Interviewer: The target is a cystatin domain-containing protein from Cucumis: MSSHVTLGAYGPCENSDGEHAKEVAQWAVTEYNIKHRHERPYLYLLSVLKCESQVVAGTNWRLGLKCKDENNIEVNCEAVVWEKRWENFRELTSFIVFYPSSG

The starting nanobody, numbered sequentially along the chain, is: EVQLVESGGGLVQPGGSLTLSCAASGFTISDHPMAWYRQAPGKKRELVAGILETGLTIYMDSVKGRFTISRDNAKNSVYLQMNSLRAEDTAVYYCATKIKIDSVVLKDEFQLWGQGTLVTVSS

This is the structural model for those sequences.
Amino acid sequence: MSSHVTLGAYGPCENSDGEHAKEVAQWAVTEYNIKHRHERPYLYLLSVLKCESQVVAGTNWRLGLKCKDENNIEVNCEAVVWEKRWENFRELTSFIVFYPSSG
Amino acid sequence: EVQLVESGGGLVQPGGSLTLSCAASGFTISDHPMAWYRQAPGKKRELVAGILETGLTIYMDSVKGRFTISRDNAKNSVYLQMNSLRAEDTAVYYCATKIKIDSVVLKDEFQLWGQGTLVTVSS
């Protein structure tokens, strides 16, 4: 069966990436909290539910996350992190959490 | 042009089922989070269900087990299957997404909304 993954497309993470992906996920949640600490409830990472990666100059990680907020409400989130490991560089390029009201 | 168009609303008896559809044009839905919101008269608009780019879903507690969000990337459409409908599900239902107008989006608010489709659950 031919692969549907191409250069520049997201595909499933390698099995060897599991521990690193958890580290990137935690970093992403922490970075989100820092950027939004006065606007949104604080989030705690519970688990990584989905891991996808894309080869670029480095790696784009697209992570499906289970989180909870400070009121113990569980939510699904999604983070995209651009990483260049040889430079110790990370940038949180997207973080999405669905809230029950848009106000 | 970029738009979302909902369809499938109507009058249904309690316990009945409806499928709402949301057709997107001008962008590829698999690159964006998609959501259904609803608003009943005199109430704030509330998230009903969402689906992320990764395929992960979220549901408000009152609809879990009764409603299912899905998407069909080939049809560029998102659906809400509503089963076991109750009177409190009566509302205008909206499809919504985040659209990157600039290259950076870190907000959780949706920018593009459909016009809505009315669901009435009544005997």

Designer: Every structure and outcome here is a computed prediction, unconfirmed by experiment.

Interviewer: Is binding lower or higher after T54S/L106T?

Designer: Much lower, by prediction. In CDR2, T54 hydrogen-bonds to target E78 and rests against target K50 and R62, while L106 in CDR3 meets target S94. Both mutations remove nonpolar surface, but the variant has no reliable placement, so neither can be singled out.

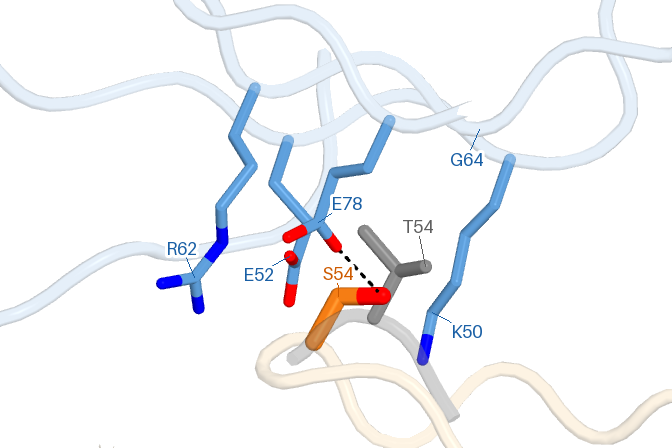
T54S, with the old side chain gray, the new one orange, and target residues including K50, R62 and E78 blue. Throughout, dashed lines are the polar contacts of just the one model drawn; only those that persist from model to model count as bonds in the text.

Interviewer: How does binding shift, if at all, with P33L/T54K?

Designer: The prediction shifts sharply downward, leaving the binding position uncertain. P33 in CDR1 normally lies against target I96 and F98. Losing its rigid ring may matter, as may bringing lysine near the target's positive K50 and R62.

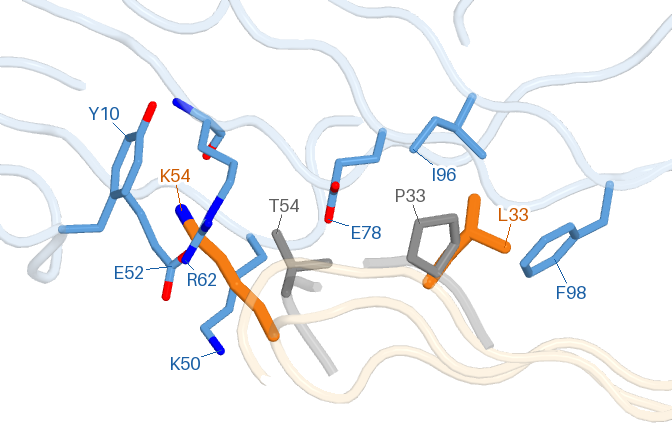
P33L/T54K laid onto the earlier pose, near target K50, R62, E78, I96 and F98.

Interviewer: Is I58T/S103I a stronger binder than the starting design?

Designer: Yes, it is predicted to be far stronger and becomes the parent sequence. In CDR3, S103 has no steady partner, whereas isoleucine reaches the target's helix residue H36 and strand residue L92. Position 58 in CDR2 touches target F98 either way. Added hydrophobic packing is a plausible cause, though the mutations come together.

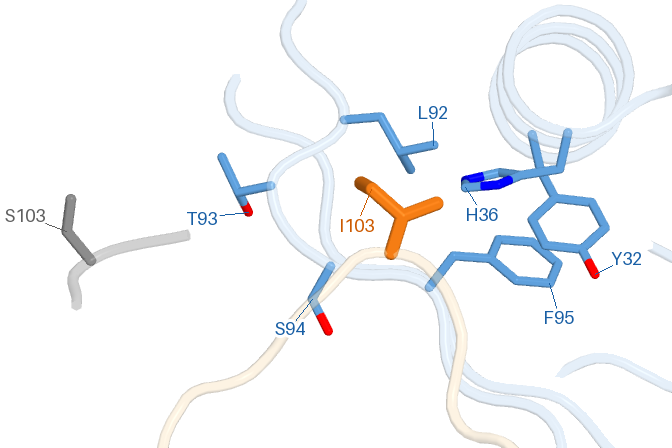
S103I, with the old binder laid onto the new pose, near target Y32, H36 and L92.

Interviewer: Is binding lower or higher after G50R/L52F?

Designer: Far lower in the prediction, with no dependable complex. In CDR2, G50 grazes target F98, and L52 nestles against target C77, E78, I96 and F98. Enlarging both may crowd this patch.

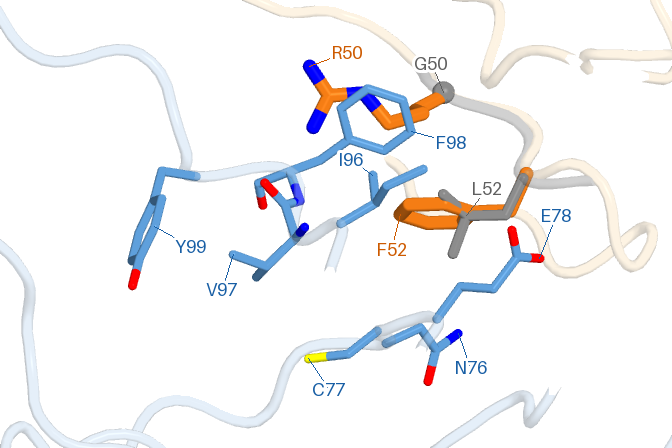
G50R/L52F laid onto the earlier pose, near target C77, E78, I96 and F98.

Interviewer: Does binding shift with V104Q/K107W?

Designer: Predicted binding hardly shifts, so the parent sequence stays. In CDR3, position 104 loses its packing against target Y32, H36 and R40 and its backbone hydrogen bond with target F95. W107 only brushes target I96, where lysine has no steady partner. The contacts don't explain why this costs so little.

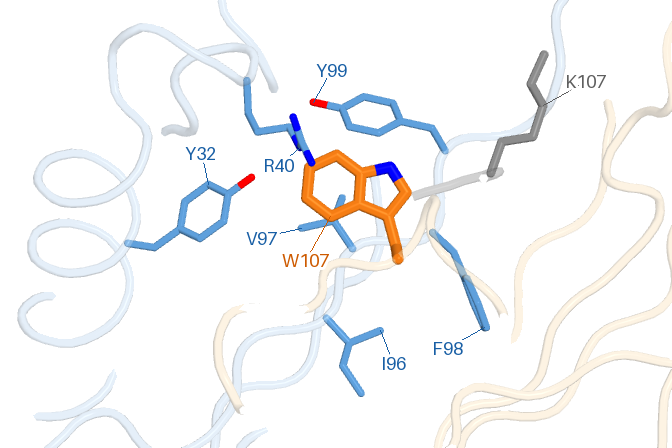
K107W, with the old binder laid onto the new pose, near target I96, F98 and Y99.

Interviewer: Is L52I/T54W stronger than the parent sequence?

Designer: No, it is predicted to be far weaker and cannot be placed reliably. Tryptophan removes the CDR2 hydroxyl that bonds to target E78, and isoleucine's earlier branch may fit poorly between target C77 and F98.

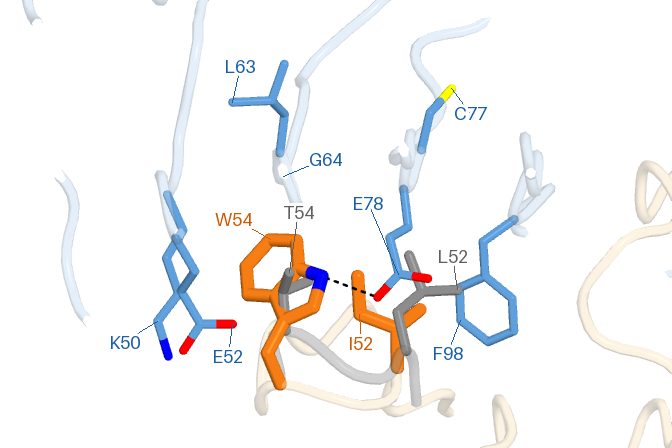
L52I/T54W near target K50, C77, E78 and F98.

Interviewer: Is binding lower or higher after I51T/D102N?

Designer: Lower, as modelled. Position 51 in CDR2 skims target F98 before and after. Position 102 in CDR3 keeps a faint contact with target S94 and loses one with F95. Such small differences leave the drop unexplained.

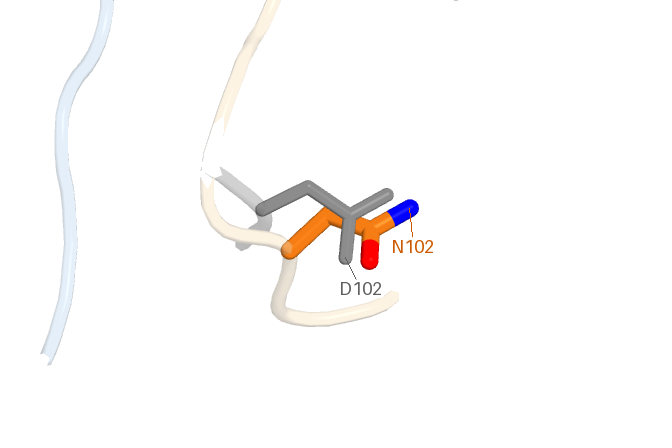
D102N, with no target residue close enough to draw.

Interviewer: How does binding respond to L56M?

Designer: It shifts downward in the prediction. Both side chains at this CDR2 position contact target L49, K50, G64 and N76. With the partners unchanged, branched leucine may simply fit better than flexible methionine.

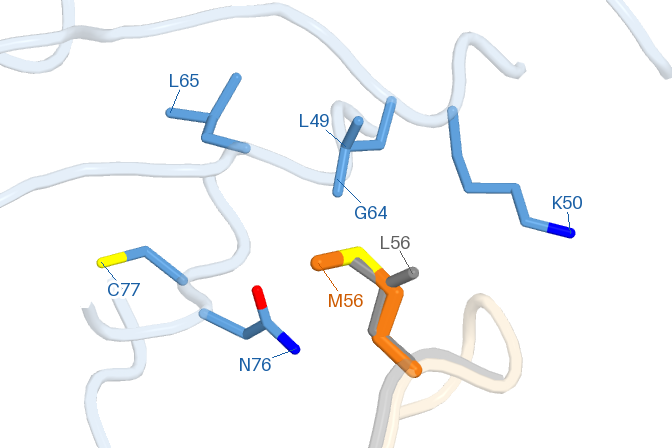
L56M near target L49, K50, G64 and N76.

Interviewer: Is T54N/L106E a stronger design?

Designer: No, computed binding is much weaker, with no trustworthy arrangement. Asparagine may not reproduce threonine's packing and hydrogen bond at target E78. L106 lies against target R40 in the parent sequence, but offering that arginine an opposite charge does not rescue the pair.

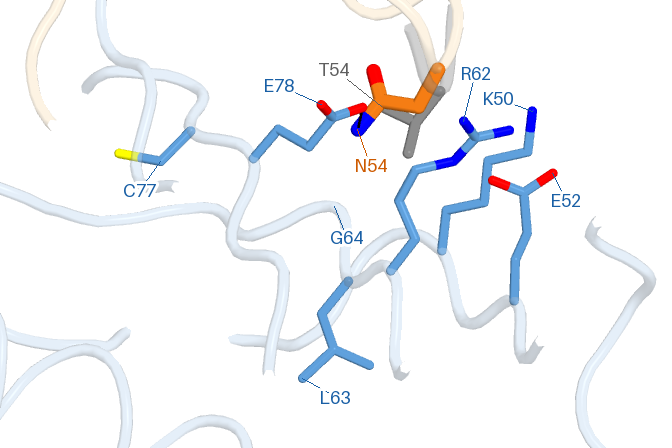
T54N near target K50, R62 and E78.

Interviewer: Is binding lower or higher after D102M?

Designer: Predicted binding is lower. Aspartate and methionine both only graze target S94 and F95, so the contacts give no reason. Aspartate might help shape CDR3.

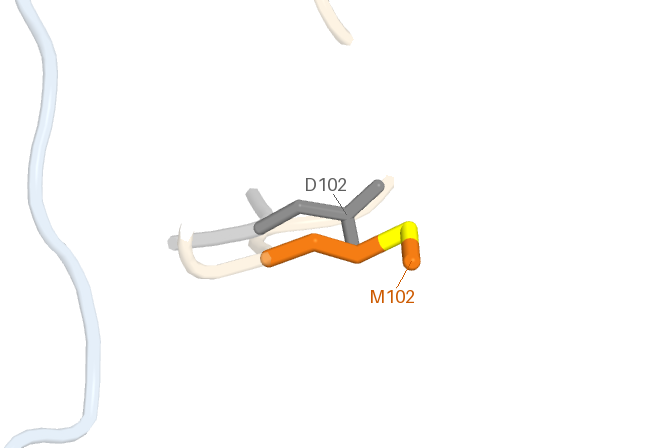
D102M, with no target residue near enough to show.

Interviewer: How does binding shift, if at all, with E53R/L56F?

Designer: Downward, by prediction. In CDR2, E53 sits near the like-charged target E78. Arginine makes that a salt bridge and hydrogen-bonds to target S94, but approaches the positive target R62. F56 adds target L65 to leucine's contacts. The new repulsion or the ring's bulk may outweigh those gains.

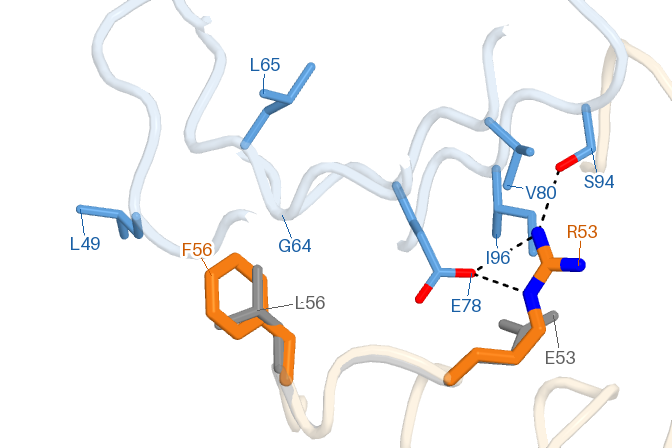
E53R/L56F near target L49, L65, E78 and S94.

Interviewer: Is L52Y stronger than the parent sequence?

Designer: No, it is modelled as weaker. Tyrosine keeps leucine's partners and adds hydrogen bonds to the target backbone at N76 and F98. Accommodating a larger, more polar group may cost more than those bonds return.

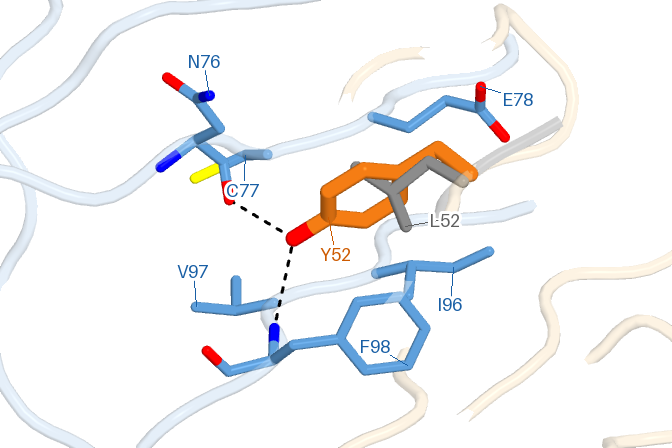
L52Y near target N76, C77, E78 and F98.

Interviewer: Is binding lower or higher after E53S/K107R?

Designer: Higher in the prediction, and both mutations join the parent sequence. Serine keeps the backbone hydrogen bond to target E78 while removing the like charge beside it. In CDR3, R107 reaches target Y99, which lysine does not. Binder D31 also gains a salt bridge with target R62. Either mutation could be responsible.

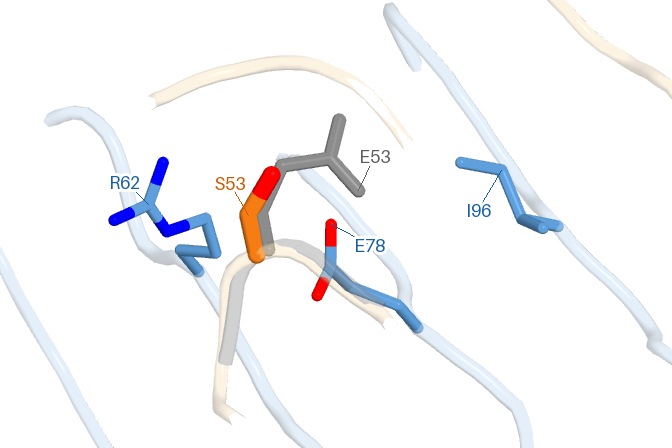
E53S near target R62, E78 and I96.

Interviewer: Does binding shift with T54S/I101L?

Designer: It is predicted to fall. Serine preserves the hydrogen bonds to target E78 but loses packing against target R62, G64 and E78, suggesting that threonine's methyl group matters. However, position 101 in CDR3 also changes, losing a light touch on target T93.

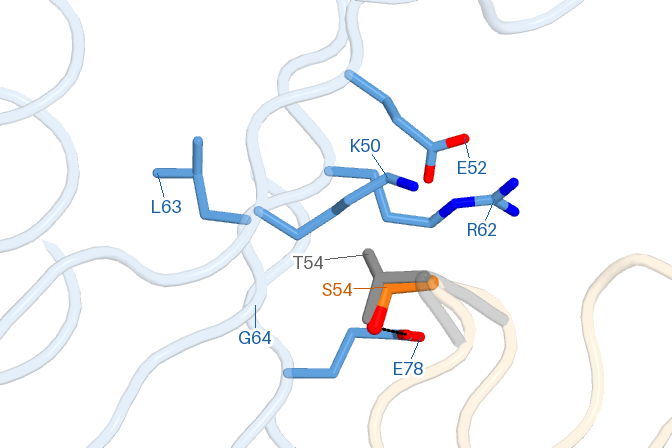
T54S near target K50, R62, G64 and E78.

Interviewer: Is T54L/L56H a stronger binder?

Designer: No, it is expected to be weaker. L54 reaches target E52 and L63 but has no hydroxyl for target E78, and the more polar H56 loses target G64. Either loss could contribute.

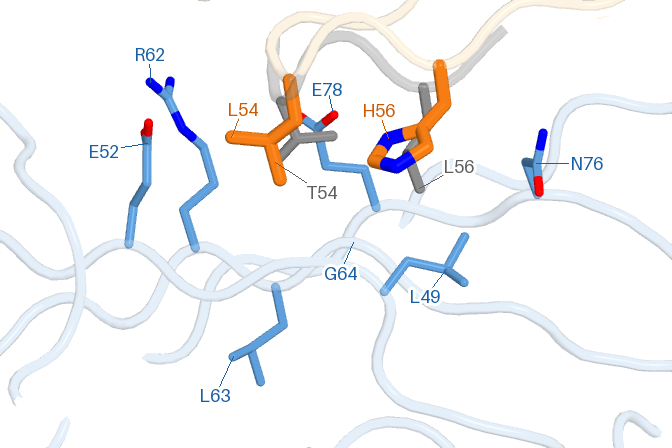
T54L/L56H near target L49, E52, G64, N76 and E78.

Interviewer: Is binding lower or higher after Q111D?

Designer: Higher, as computed, so it is carried forward. Neither residue at this CDR3 position steadily contacts the target, so the effect is presumably indirect. Elsewhere, binder T58 gains a hydrogen bond to target N76 and packing against target P100. Binder L52 trades target I96 for N76, and binder V105 loses target Y32.

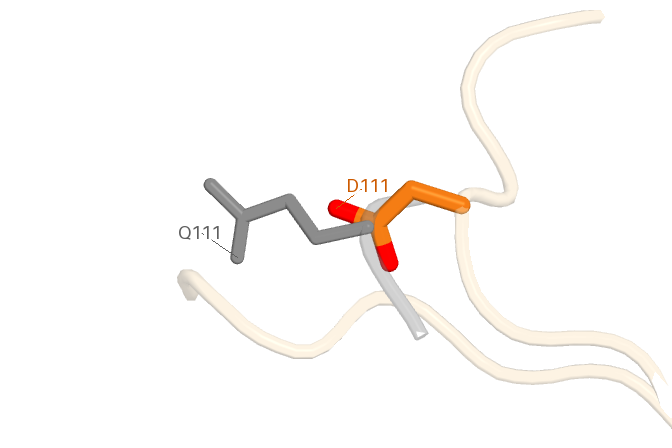
Q111D, with no target residue within drawing range.

Interviewer: Which design ranks best overall?

Designer: The one carrying E53S/I58T/S103I/K107R/Q111D, predicted to bind far better than the start: EVQLVESGGGLVQPGGSLTLSCAASGFTISDHPMAWYRQAPGKKRELVAGILSTGLTTYMDSVKGRFTISRDNAKNSVYLQMNSLRAEDTAVYYCATKIKIDIVVLRDEFDLWGQGTLVTVSS

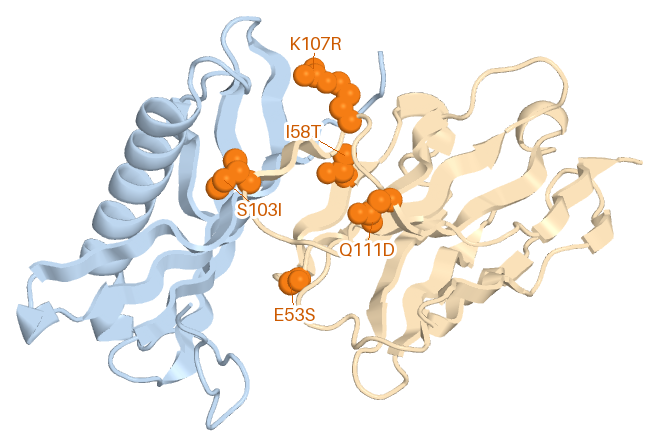
The final complex, with the target pale blue, the binder pale orange and the mutated side chains as orange spheres.

Interviewer: What does this target want from a binder?

Designer: The predictions favor a CDR2 fitted closely to the target's strands around N76 and E78. That means leucines at binder positions 52 and 56, and threonine at 54 for both packing and hydrogen bonding. Small, neutral S53 appears to suit the opposite charges of target R62 and E78, while binder D31 pairs with that arginine and T58 bonds to target N76.

In CDR3, they favor hydrophobic I103 against the target helix at Y32 and H36. Binder D102, V104 and L106 make backbone hydrogen bonds along target F95, V97 and Y99, with binder R107 resting on Y99 and E109 pairing with target R40. Binder L47, L52, L106 and F110 cover target F98. Aspartate is preferred at binder positions 102 and 111, for reasons the contacts leave open.

They disfavor tyrosine at 52, methionine at 56 and every design replacing T54, though each of those T54 designs carries a second mutation. Avoid enlarging CDR2 side chains just to add contacts, since extra contacts can accompany weaker predicted binding.